Shaping a minibinder against CheW

CheW is an adaptor protein that links receptors to a kinase in bacterial chemotaxis. The version here comes from Planctomycetia, and the sequence may cover just one domain.

Target sequence: MQIVTFASAGGVHGIPVLAVEEFFRPVPITRVPLADPRVAGLMNQRGKSATVLNLRGCFDKPSGEPAVHPKMILLETDARLTPEAREMGVRTFTDPVVLLVDRILDIVAIDSKALQPRPAHITERFVAGVLRHGDGYVCLLDLMTLIEDILIPKA

The 68-residue starting minibinder: MEEIKELGRDMVRRINEADSTREMIKLYKETMTVVKELAKSSSSSEAKKEIAKIVKEARKAFKEVAKR

The site on CheW is built largely from strands. It offers a nonpolar patch, including V4, V17, V20, F23 and I107, with the acidic residues E21, E22, E76, E84 and D106 nearby. The binder meets it with its second and third helices.

All structures and binding changes here come from a computer's predictions, and none has been measured. Each variant is made from, and compared with, the best design so far, called the template.

Q: Binder K63, in helix 3, lies against CheW's D106 and forms a salt bridge with it. What does K63Y do?

A: The variant is predicted to bind more weakly and is set aside. The tyrosine rests on target L105 instead, a contact that apparently cannot repay the loss of a charge pair.

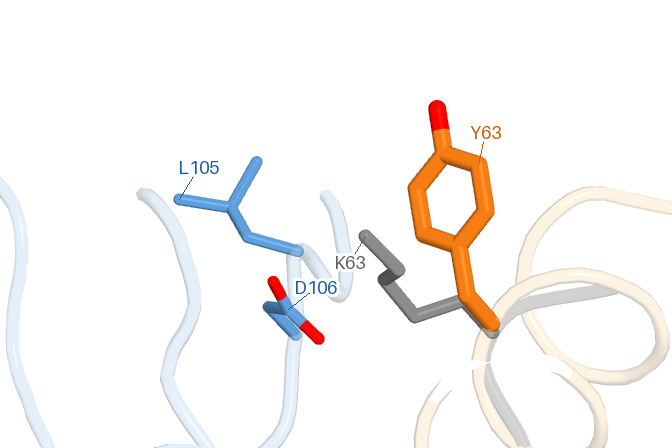
K63Y beside target L105 and D106, with the old side chain gray, the new one orange and target residues blue. Only one of the repeated predictions is pictured each time, with dashes for its possible hydrogen bonds; the text counts only contacts that most of the models share.

Q: In helix 2, binder K36 makes a salt bridge with target E84. How does K36N fare?

A: The change is predicted to be harmless but no help, so the template keeps its lysine. The shorter, neutral asparagine only grazes E84, suggesting that this salt bridge contributes little.

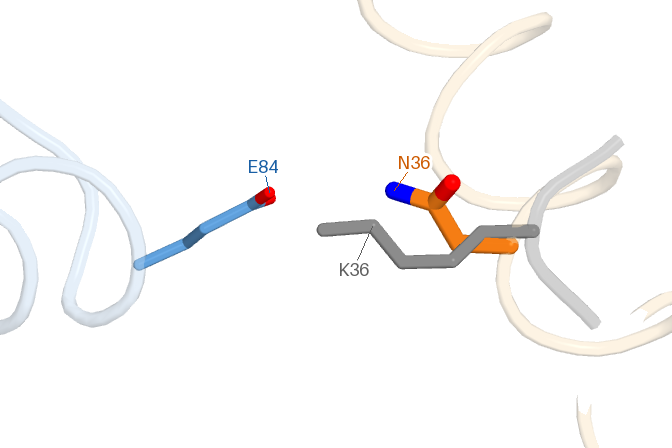
K36N beside target E84.

Q: Binder Y28, in helix 2, hydrogen bonds to target Q2 and leans on I107. What happens when Y28F removes its hydroxyl?

A: The variant comes out ahead in the prediction and becomes the template. The phenylalanine touches target Q2, V17 and I107, and binder F62 now reaches V17 too. Better nonpolar packing seems to outweigh the lost hydrogen bonds, both the hydroxyl's and one from binder R59 to the I107 backbone.

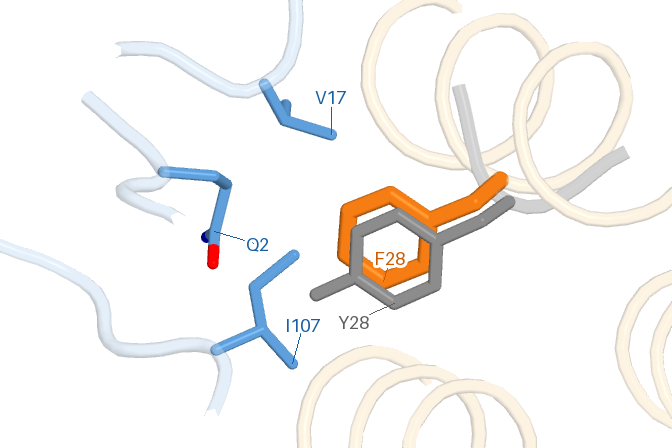
Y28F among target Q2, V17 and I107.

Q: Binder R22, in helix 2, forms a salt bridge with target E21 and lies along E22 and R46, close to the positive charges of R46 and R80. What comes of R22N?

A: A large predicted loss. Asparagine touches E22 and hydrogen bonds to the E21 backbone, but the salt bridge is gone. Arginine's reach and attraction to the acids probably matter more than any repulsion.

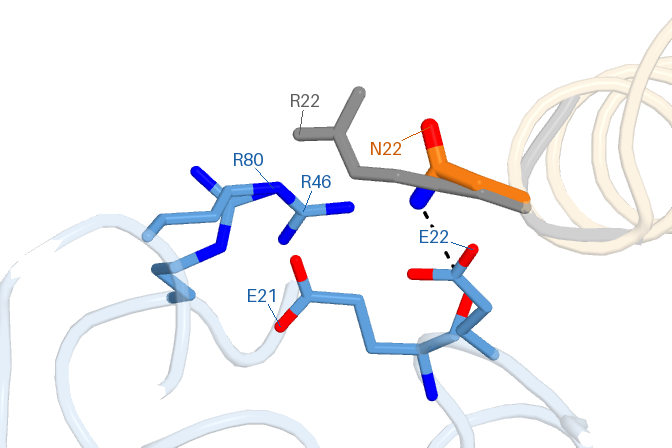
R22N with target E21, E22, R46 and R80.

Q: Binder T21, in helix 2, sits against target F23 and hydrogen bonds to its backbone. What about T21Y?

A: This variant is predicted to bind far more weakly. Tyrosine contacts target F23 and F24 but gives up the backbone bond, and binder F62 leaves target V17. A hydroxyl at the end of a ring likely extends too far to do threonine's job.

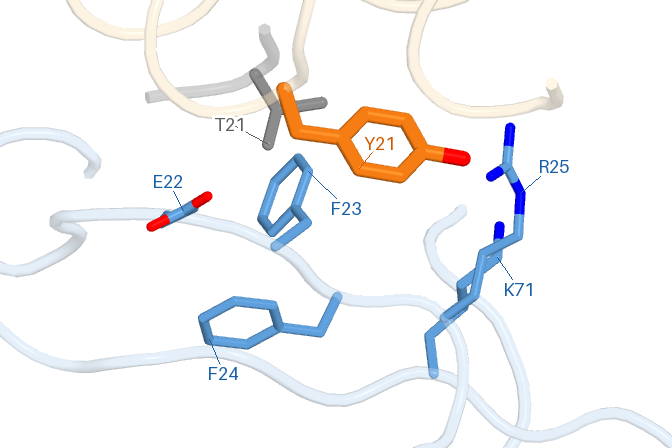
T21Y with target E22, F23, F24, R25 and K71.

Q: Binder I25, in helix 2, nestles among target V20, E22 and F23. Where does I25W lead?

A: It comes out far behind in the prediction. Tryptophan touches target V17, V20, F23 and I107 and bonds to the V20 backbone, but the binder shifts. Its R22 trades target E21 for E22 as a salt bridge partner, and its F28 leaves target Q2. The big ring appears to fit only by unsettling its neighbors.

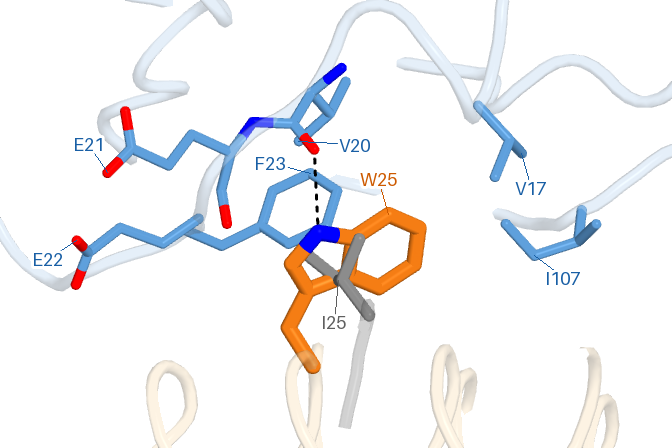
I25W amid target V17, V20, F23 and I107.

Q: Binder F62, in helix 3, covers target V4, V17, F23 and I107, while binder R22 pairs with target E21. What do R22Q and F62M do together?

A: The pair is predicted to be very harmful. Glutamine hydrogen bonds to target E21 and R46 without forming a salt bridge, and methionine keeps the ring's partners except V4. Lost charge, thinner packing or both could be responsible.

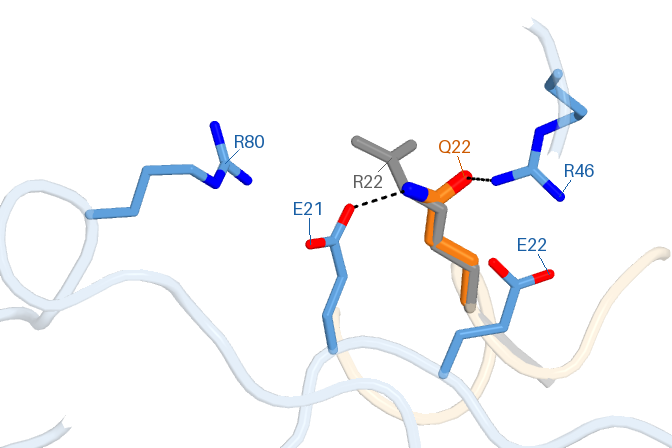
R22Q with target E21, E22, R46 and R80.

Q: Binder K29, in helix 2, touches target L18, hydrogen bonds to the V20 backbone and forms a salt bridge with E76. What is the effect of K29L?

A: Predicted binding is much weaker. Leucine contacts target Q2 and L18, and binder R22 takes up E76 while losing its packing against target E22. Leucine can mimic lysine's hydrocarbon stem, so the charged tip is probably what is missed.

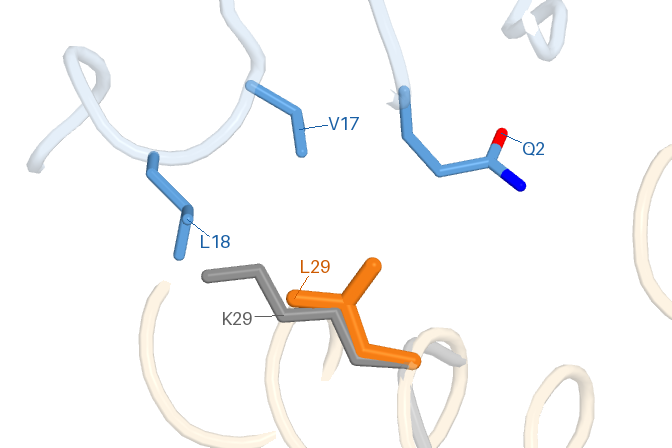
K29L near target Q2, V17 and L18, with the old binder laid onto the new pose.

Q: How does F62Q, on its own, work out for the binder ring that spans target V4, V17, F23 and I107?

A: The predicted loss is large. Glutamine retains only I107, while binder K63 and A66 lose their packing against target D106 and F23, respectively. A polar amide seems a poor cover for this greasy patch.

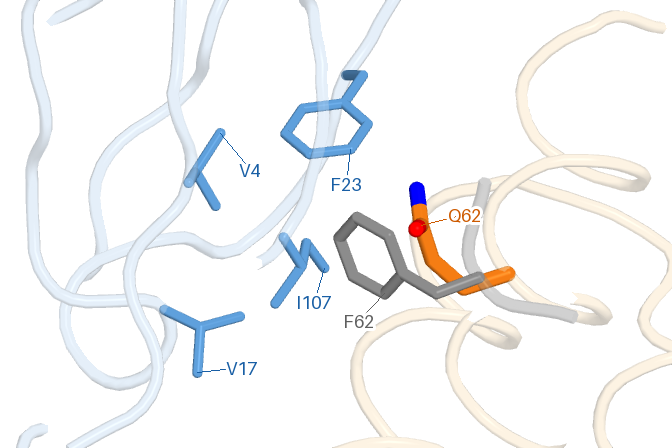
F62Q facing target V4, V17, F23 and I107.

Q: Binder T21 bonds to the backbone of target F23, and binder M32, in helix 2, rests on target Q2. What follows from T21S with M32E?

A: The variant comes out behind in the prediction. Serine preserves the bond and the F23 contact. Glutamate still touches Q2 but brings negative charge near target E84, and binder F28 loses target Q2 and V17. Repulsion is a plausible cause, though the serine may contribute.

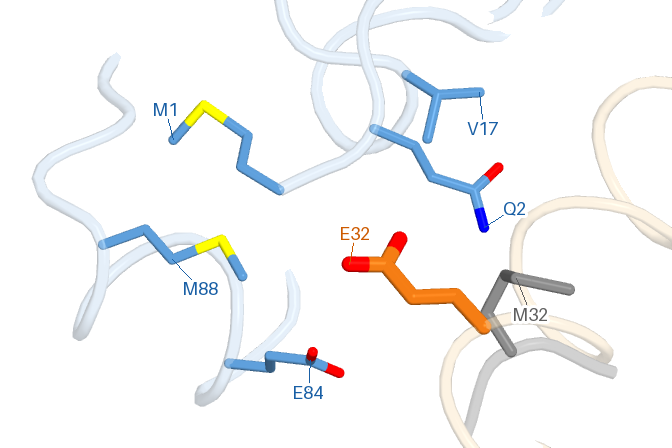
M32E near target Q2, V17 and E84.

Q: Binder K29 engages target L18, V20 and E76, and binder A66, in helix 3, touches target F23. What if K29M is combined with A66G?

A: The result is a heavy predicted loss. The binder cannot be placed reliably, so there are no new contacts to read. Methionine lacks lysine's charge and glycine tends to loosen helices, and either might matter.

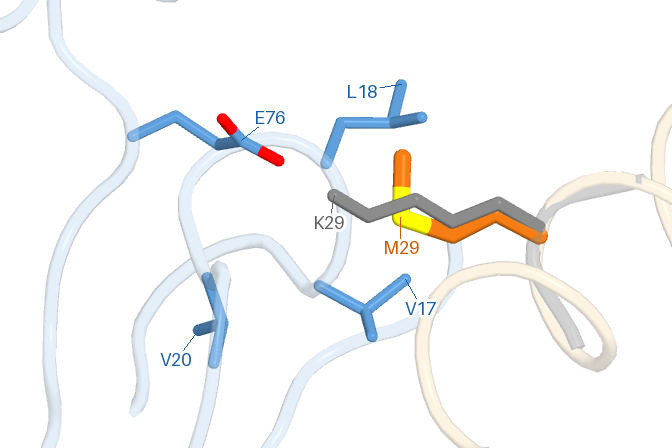
K29M near target V17, L18, V20 and E76, with the variant laid onto the template's pose.

Q: Binder I25 touches the target's acidic E22 as well as V20 and F23. How does I25R turn out?

A: It is predicted to be very harmful, and no trustworthy arrangement of the complex emerges. Despite the nearby acid, a long, charged side chain is probably costly to bury against valine and phenylalanine.

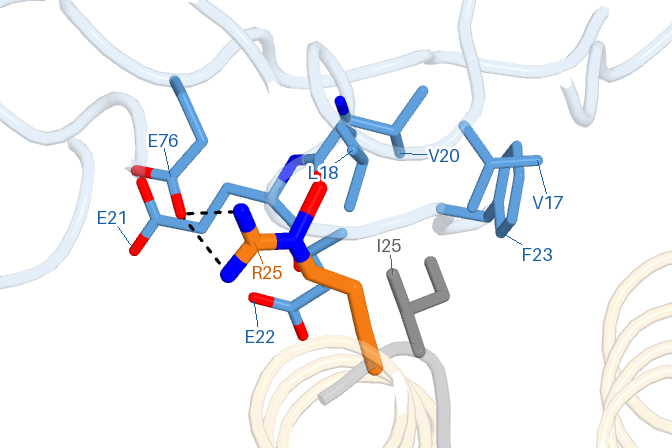
I25R with target residues including V20, E21, E22 and F23.

Q: Binder F28 and F62 share target V17 and I107, and F62 also covers V4 and F23. What do F28Y and F62L bring?

A: This variant falls far behind in the prediction. Tyrosine regains its hydrogen bond to target Q2 and touches V17, while leucine reaches only I107. The earlier comparison already favors phenylalanine at binder position 28, and reduced coverage from position 62 likely adds to the cost.

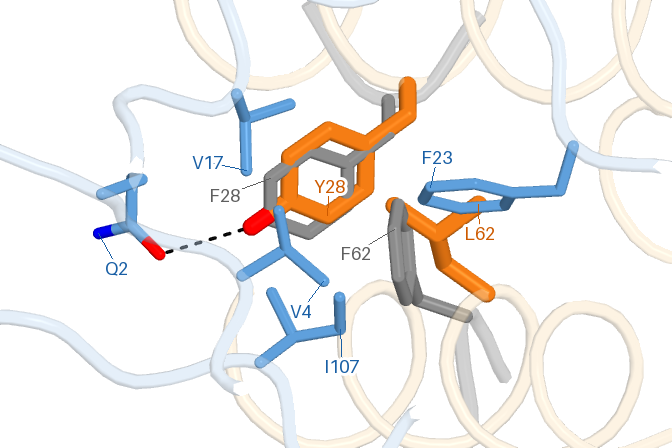
F28Y and F62L with target Q2, V4, V17, F23 and I107.

Q: Binder K29 and K63 form salt bridges with target E76 and D106, respectively. What happens with K29M plus K63N?

A: Binding is predicted to weaken sharply. Methionine touches target Q2 and L18 but loses the links to V20 and E76. Asparagine hydrogen bonds to D106 and the target's I107 backbone. The resemblance to K29L points toward position 29, although the two changes cannot be separated here.

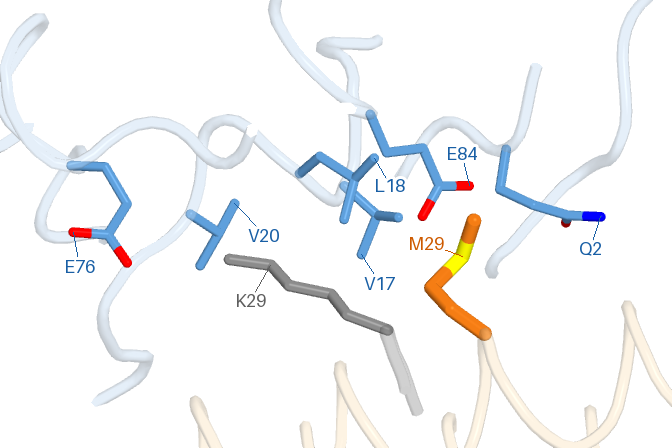
K29M among target Q2, L18, V20 and E76.

Q: Binder I25 and F62 both meet the nonpolar patch, sharing target F23. What is the result of I25V with F62S?

A: A predicted loss. Valine keeps target V20 and F23 and swaps E22 for E21, whereas serine hardly reaches I107. Lost nonpolar packing is the likely cost. The contacts do not clearly explain why this is milder than F62Q alone.

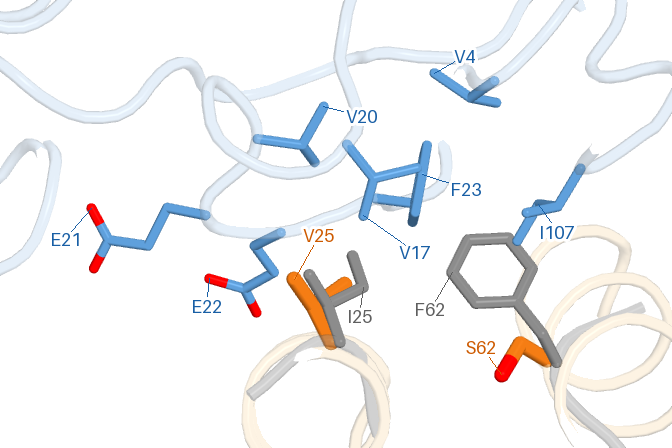
I25V and F62S with target V4, V17, V20, F23 and I107.

Q: Binder M32 touches only Q2 on the target. What does M32Y do?

A: The variant is predicted to bind much more weakly. Tyrosine still touches Q2, but binder F28 and F62 both lose target V17, even as binder R59 gains links to target D106 and I107. The added bulk may disturb the neighboring aromatic packing.

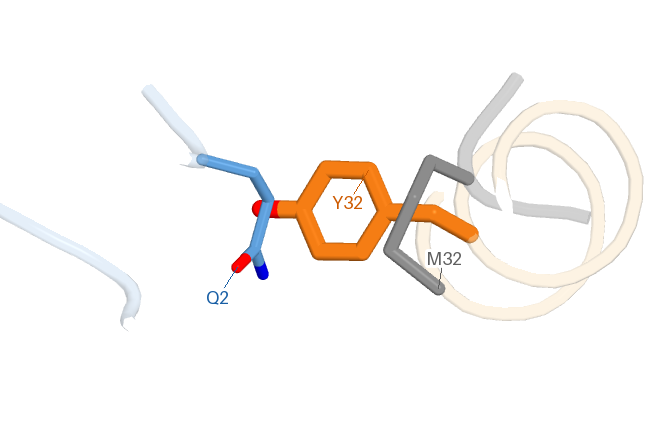
M32Y beside target Q2.

Q: Binder R22 pairs with target E21, and binder I25 sits against target V20, E22 and F23. How do R22K and I25F fare?

A: They come out far behind in the prediction. Lysine keeps the salt bridge but no longer lies along target E21 and R46. Phenylalanine extends to target V4 and V17, while binder F62 loses V4. The rings may compete for space, though lysine's sparser packing could also count.

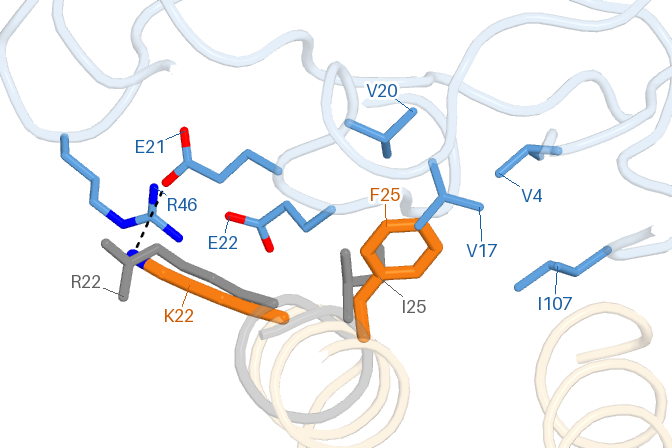
R22K and I25F with target V4, V17, V20, E21, E22 and R46.

Q: Binder R22 and K29 form salt bridges with target E21 and E76, respectively. What about R22S with K29Y?

A: Together they are predicted to do great harm. Serine bonds to the E21 backbone, and tyrosine bonds to the backbone of target Q2 while touching V17 and L18. These contacts apparently cannot replace the charge pairs and lysine's bond to target V20.

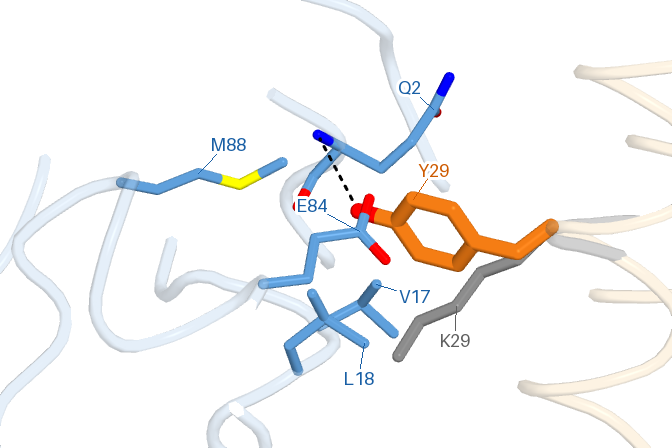
K29Y near target Q2, V17 and L18, with the old binder laid onto the new pose.

Q: In the template's helix 3, R59 rests on target I107, and K67 has no lasting contact with CheW. What comes of R59Q with K67Q?

A: The variant is predicted to bind more tightly and becomes the template. Binder Q59 keeps the I107 contact and hydrogen bonds to target Q2, while binder Q67 bonds to the backbone of target L105. The gain plausibly comes from adding polar links around an intact core, but neither change can be credited alone.

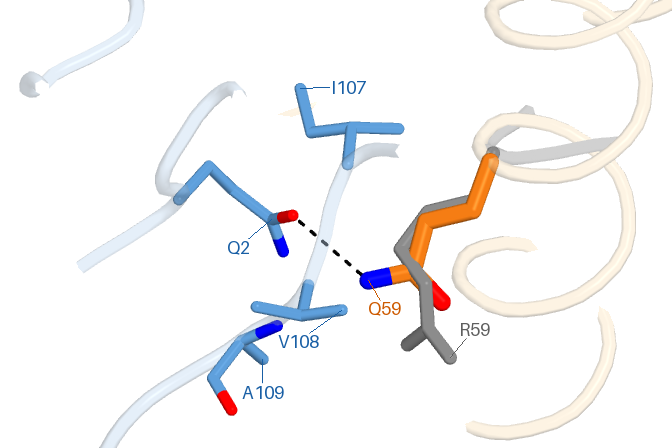
R59Q with target Q2, I107, V108 and A109.

The best design carries Y28F, R59Q and K67Q. It comes out far ahead of the start in the prediction, with a confidently modelled interface.

Final sequence: MEEIKELGRDMVRRINEADSTREMIKLFKETMTVVKELAKSSSSSEAKKEIAKIVKEAQKAFKEVAQR

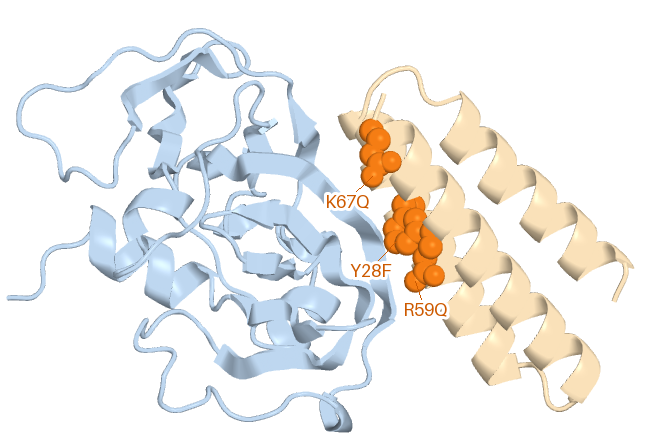
The final complex, with CheW pale blue, the binder pale orange and the side chains from Y28F, R59Q and K67Q as orange spheres.

Against CheW, the predictions favor a closely fitted nonpolar core: isoleucine at binder position 25 and phenylalanine at 28 and 62, together covering target V4, V17, V20, F23 and I107. Variants with bulky or charged residues at 25, or with less coverage from 62, all fall behind.

Around that core, they favor a short hydroxyl side chain like binder T21 for the target's F23 backbone, arginine at 22 for target E21, and lysine at 29 for target V20 and E76. Lysine at 63 suits target D106, whereas the salt bridge from binder position 36 appears dispensable. Glutamines at 59 and 67 are favored as a pair, and methionine at 32 is preferred to a ring or, less certainly, an acid. Above all, the predictions argue against gaining new contacts at the expense of the core packing or the polar anchors at binder positions 21, 22 and 29.